User: The glucose-specific phosphotransferase enzyme IIA component from Bacillota presents a hydrophobic patch with two histidines beside it and acidic residues around its rim. How can a minibinder cover the greasy part while satisfying the polar groups?

Target sequence: MLKKLFGKKQVEPETLVAPMNGTAVAIEEVPDPTFGEKMIGDGLAIQPTEGKVVAPIGGKVVQVFPTKHAFGIETENGAELLVHIGLETVAMNGEGFTAHVQEGDKVKAGDMLIEFDLELVKEKASNTITPIVVTNHDQFTIEKIAEGTVVANESPFLKLTKK

Starting minibinder: RRRRLRALRLVRRARDPDGRMHTFTVYRGERGRRLKHILRLGPDGRERFYEAILRSEAELDAYIEEIARR

Reply: The starting binder lays a sheet across the site. On its fourth strand, F49 rests against target I40, F65, L82 and H84 and makes a backbone hydrogen bond to target Q63, while E51 hydrogen-bonds to target H69 and H84. All structures and outcomes here come from computation, not laboratory measurement.

User: What happens with the binder swaps F49W and E51N?

Reply: Predicted affinity decreases sharply, and the candidate has no reliable docking position. Tryptophan may crowd the patch, or neutral asparagine may serve the histidines poorly, but the two effects cannot be separated.

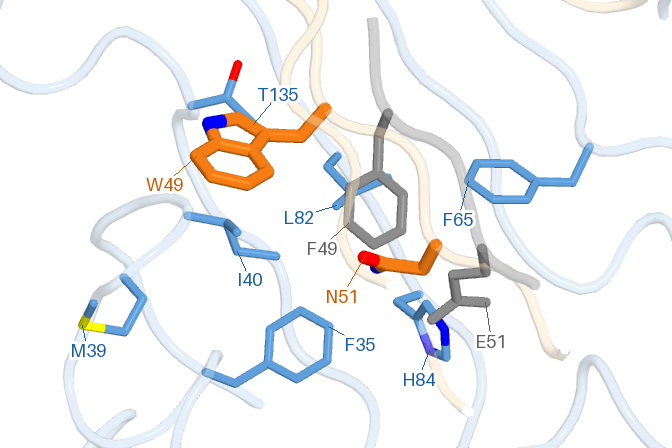
F49W and E51N near target I40, F65, L82 and H84, with old side chains gray, new ones orange and target residues blue. Throughout, dashed lines are the polar contacts of just the one model drawn; the text counts only contacts that most of the models share.

User: What about H37Y with F49I?

Reply: Predicted affinity holds about level. On the third strand, Y37 keeps histidine's hydrogen bond to target D32 and its contacts with target T34 and F35. I49 trades target I40 and H84 for T135, still offering a hydrophobic surface. The starting design stays.

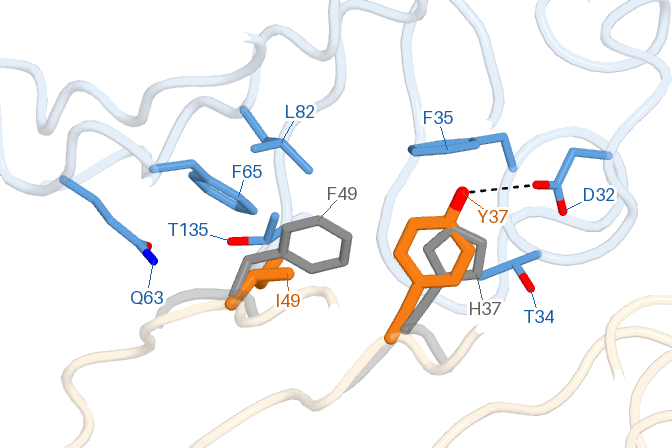
H37Y and F49I with target D32, T34, F35, F65, L82 and T135.

User: And R48Q with F49K?

Reply: There is a large decrease in predicted affinity, with no dependable pose. Binder R48 originally touches target V62 and Q63 and forms a salt bridge with target E103. Glutamine lacks that charge, while lysine brings a charge to the hydrophobic patch, which is probably costly.

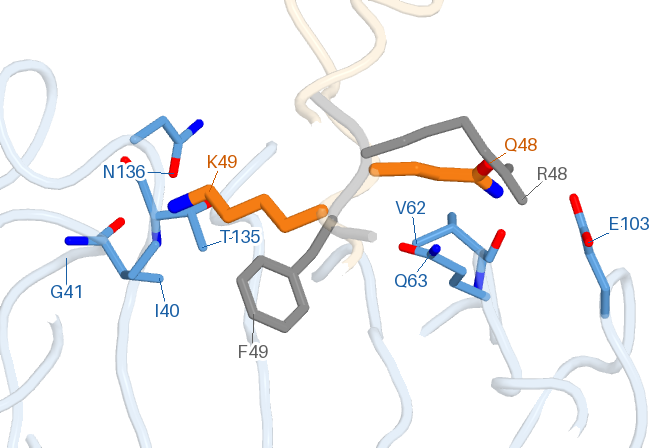
R48Q and F49K laid onto the earlier pose, near target I40, V62, Q63 and E103.

User: How do E51D and E66R fare?

Reply: Predicted affinity decreases. The shorter D51 still bonds to both target histidines, and position 66, on the binder's helix, makes no lasting contact in either form. The contacts leave this loss unexplained.

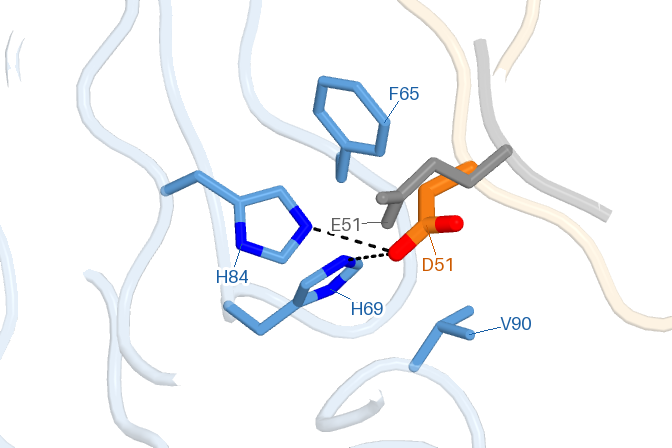
E51D with target F65, H69, H84 and V90.

User: Suppose the swaps are Y27F and E51L.

Reply: Predicted affinity decreases steeply, and the binder cannot be placed with confidence. Y27, on the second strand, normally hydrogen-bonds to the backbone of target M39. These swaps remove both its hydroxyl and the carboxylate facing the histidines, so lost polar bonds are a plausible cause.

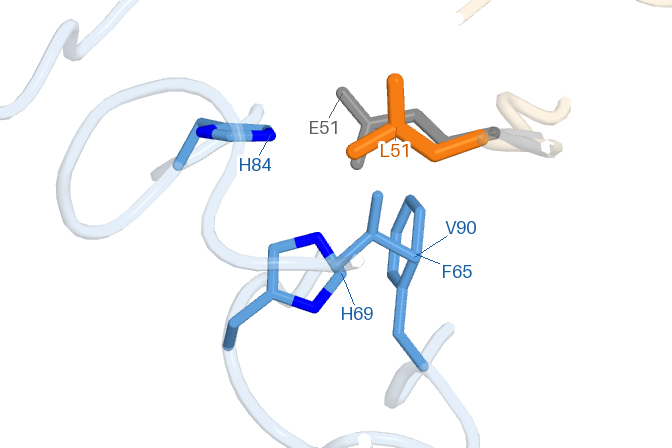
E51L laid onto the earlier pose, beside target F65, H69, H84 and V90.

User: What do L39F and E47R do?

Reply: They increase predicted affinity. Binder E47 only grazes the target, near acidic E80, whereas R47 hydrogen-bonds to the backbone of target T135 and may relieve charge repulsion. On the third strand, F39 keeps target I40 but loses T135. Neither swap is isolated, and both enter the best design so far.

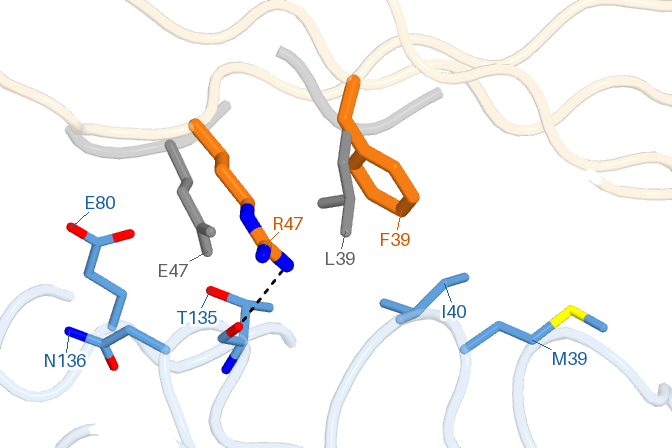
L39F and E47R with target I40, E80, T135 and N136.

User: From there, what about R9E and F49Y?

Reply: Predicted affinity decreases greatly. Binder position 9 has no stable contact either way. Y49 reaches target I40 and H84, but the pose moves and binder Y27 loses its packing against target T34 and M39. Which swap drives the movement is unclear.

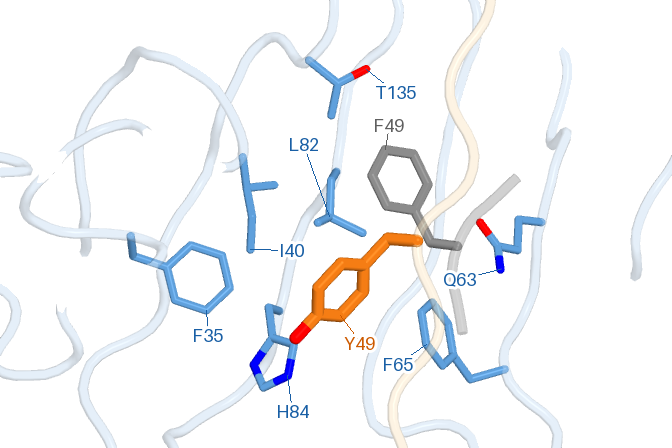
F49Y among target F35, I40, F65, L82 and H84.

User: And H22N with R47L?

Reply: This candidate shows a decrease in predicted affinity. Binder position 22 stays out of steady contact. Leucine cannot make arginine's hydrogen bond to target T135 and merely brushes target E80, which may explain why the pose shifts.

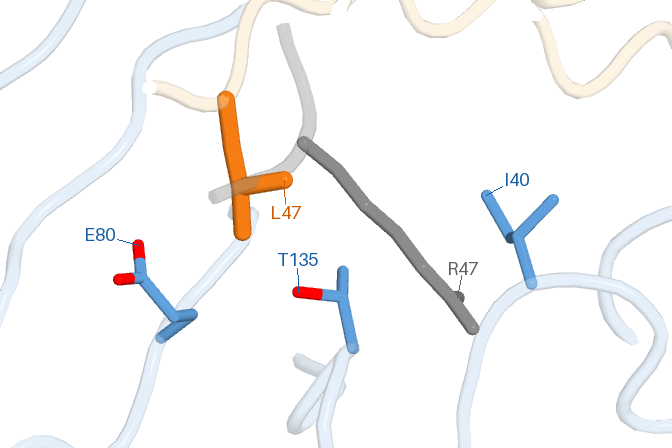
R47L with target I40, E80 and T135.

User: What comes of Y27F with E51A?

Reply: A large decrease in predicted affinity follows, without a trustworthy pose. Alanine cannot hydrogen-bond to the target histidines through its side chain, nor phenylalanine to target M39. Since small alanine fares like leucine, bulk at binder position 51 seems an unlikely explanation.

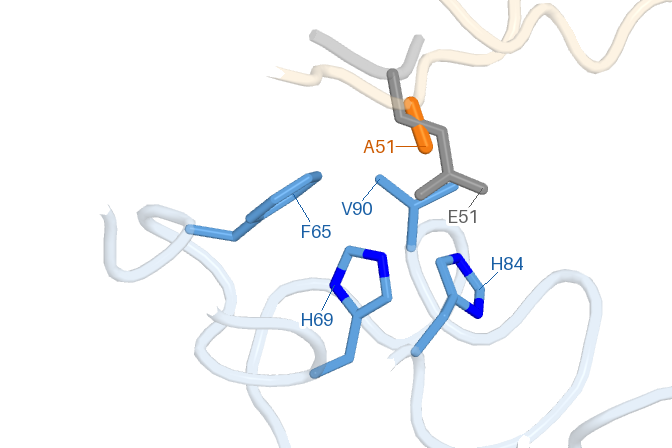
E51A with target F65, H69, H84 and V90.

User: How about E30T and R46N?

Reply: Predicted affinity is essentially unchanged, and neither swap is kept. The binder's loop residue E30 leans on target D32 and P33, contacts that threonine gives up, so they appear dispensable. Binder position 46 only skims target E80 in both forms.

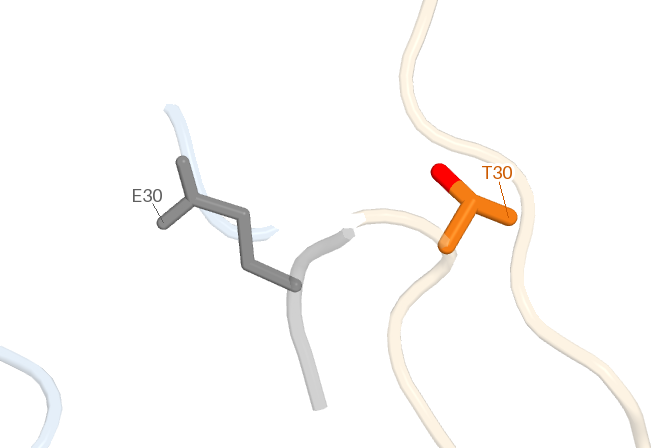
E30T, with the old binder laid onto the new pose and no target residue close enough to draw.

User: What if Y27S accompanies F39V?

Reply: Predicted affinity decreases. S27 scarcely reaches target T34 and M39, where tyrosine packs and bonds, and V39 loses target I40. Both smaller side chains probably fall short of the surface, although binder A7 and R9 pick up contacts with target M39.

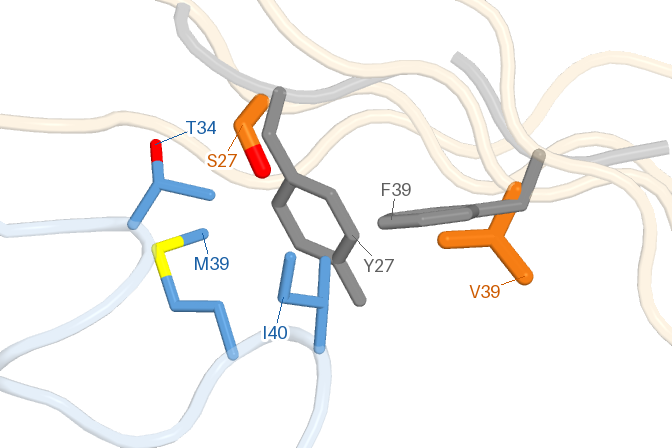
Y27S and F39V with target T34, M39 and I40.

User: And L35Y with F49L?

Reply: The pair decreases predicted affinity. Y35, on the third strand, keeps target E88 and V90 and adds a hydrogen bond to target H84. L49 still meets target F65 and L82, exchanging T135 for I40. These contacts offer no clear reason for the decline.

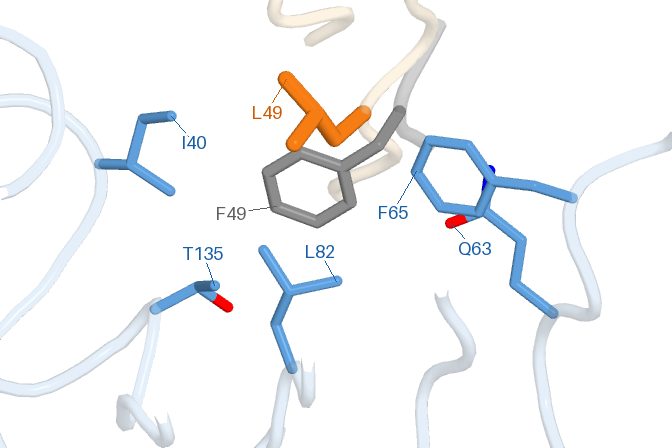
F49L with target I40, Q63, F65, L82 and T135.

User: What is the effect of R46I and R48P?

Reply: Predicted affinity decreases. I46 loses a faint touch on target E80, while P48 gives up the salt bridge to target E103 and most contact with target Q63. The pose shifts, perhaps also because proline, lacking a backbone NH, suits a strand poorly.

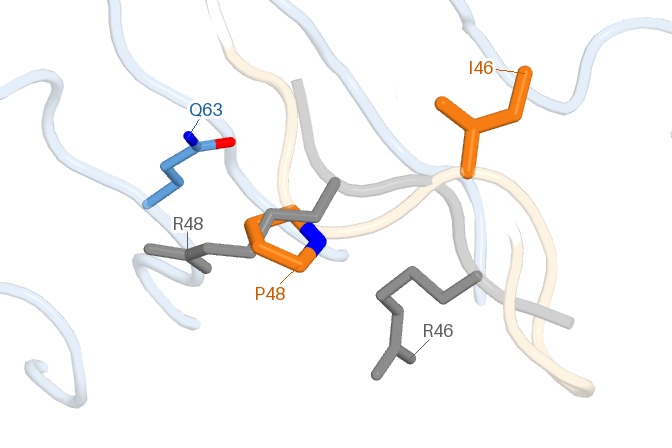
R46I and R48P near target Q63, with the old binder laid onto the new pose.

User: How do G29L and F39L compare?

Reply: Predicted affinity increases. On the second strand, L29 settles against target P33, where glycine has no side chain to offer. The restored L39 touches target T135 instead of I40, and binder R47 gains a salt bridge to target D138. Added packing and charge pairing may both help. This becomes the best design so far.

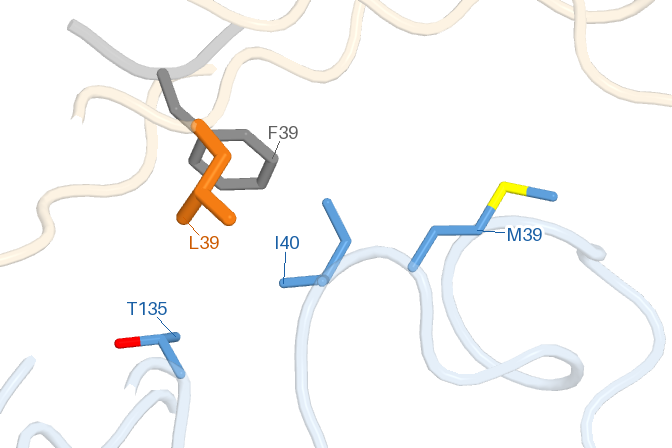
F39L with target M39, I40 and T135.

User: On that design, what about L35R and R47L?

Reply: Predicted affinity barely moves, so neither is adopted. R35 forms salt bridges with target D32 and E88, where leucine simply touches E88. L47 loses the bonds to target T135 and D138 but still lies against T135 and N136, and its backbone bonds to target E80. Gains and losses may cancel.

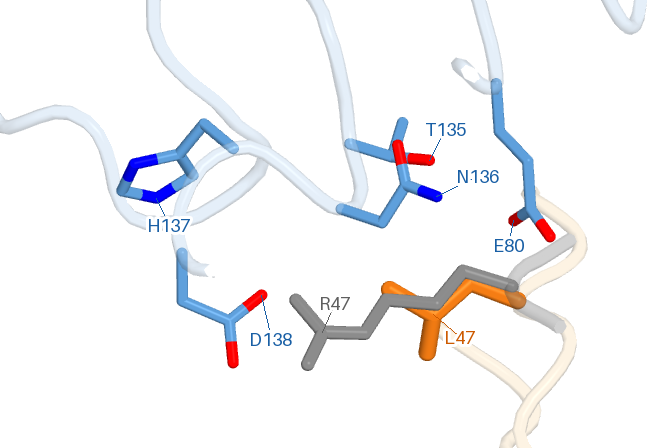
R47L with target E80, T135, N136 and D138.

User: And L39N with R46N?

Reply: Here predicted affinity decreases. Neither asparagine holds a contact, so the packing against target T135 disappears along with the salt bridge that binder R46 now makes to target E74. R46N is tolerated earlier, when there is no such bridge to lose.

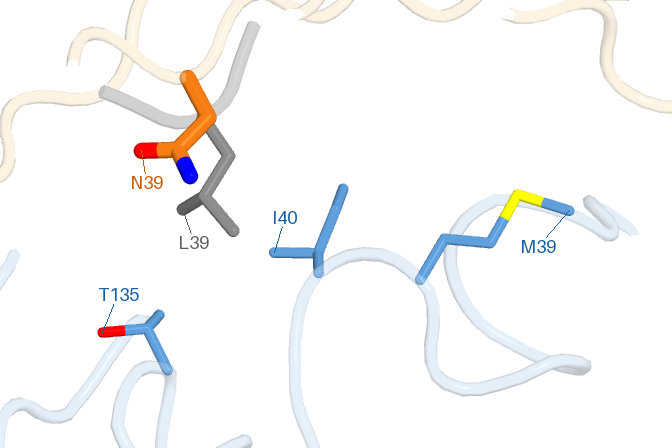
L39N with target M39, I40 and T135.

User: What do R48K and E51D give?

Reply: They give about the same predicted affinity and are not carried forward. K48 keeps target Q63 but loses target V62 and a salt bridge to target E80. D51 preserves both histidine bonds, suggesting that the shorter acid reaches well enough.

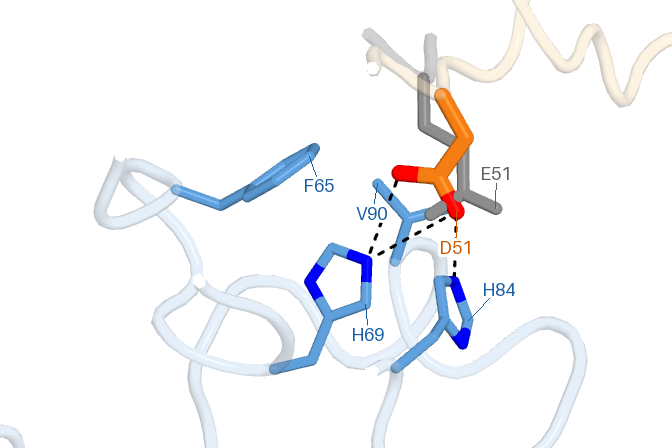
E51D beside target F65, H69, H84 and V90.

User: What about F49Y with E51D?

Reply: Predicted affinity increases, making this the best design so far. Y49 retains phenylalanine's contacts and adds target F35, which binder H37 also regains. D51 keeps both histidine bonds and nestles against target H69. Neither swap brings a gain in its earlier pairings, so the benefit seems to depend on their combination or their surroundings.

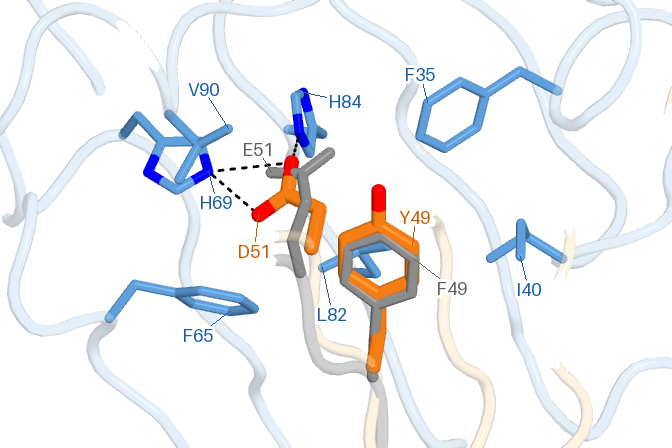
F49Y and E51D with target F35, I40, F65, H69, L82 and H84.

User: And H37N with Y49I?

Reply: Predicted affinity decreases sharply. N37 loses the hydrogen bond to target D32 and the contact with target F35, while I49 loses target F35 and H84. Isoleucine is tolerated earlier alongside Y37, so removing both rings around target F35 may be the problem.

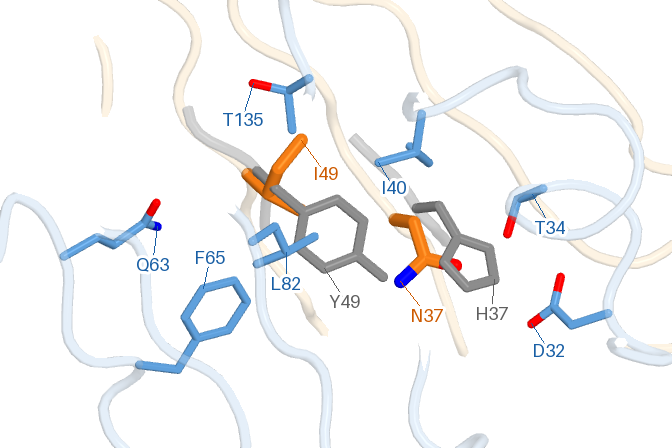
H37N and Y49I with target D32, T34, I40, F65 and L82.

User: Which design is best overall?

Reply: It is the candidate carrying G29L, E47R, F49Y and E51D, with a confidently modelled interface and a large increase in predicted affinity over the start.

Its sequence: RRRRLRALRLVRRARDPDGRMHTFTVYRLERGRRLKHILRLGPDGRRRYYDAILRSEAELDAYIEEIARR

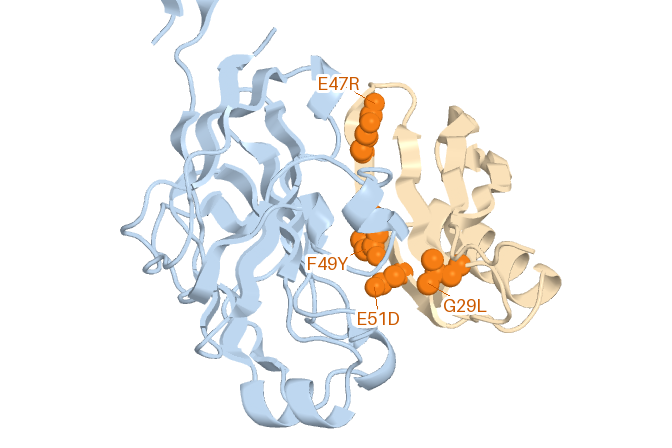
The whole final complex, with the target pale blue, the binder pale orange and side chains that differ from the start as orange spheres.

User: What does this target want from a binder?

Reply: The predictions favor a strand that bonds through its backbone to target Q63, with phenylalanine or tyrosine at binder position 49 covering the hydrophobic patch and an acid at 51 facing target H69 and H84. Tyrosine with aspartate does best in the final setting.

Around that core, they favor binder Y27 against target M39, a hydrogen-bonding ring at 37 by target D32 and F35, and leucines at 29 and 39 against target P33 and T135. Arginines at binder positions 46 to 48 complement target E74, D138 and E80 on the acidic rim.

They disfavor a neutral residue at binder position 51, lysine or tryptophan at 49, proline at 48, and small or short polar replacements at 27, 37 and 39. Each warning is an inference from paired swaps, and the same swap can fare differently as its neighbors change.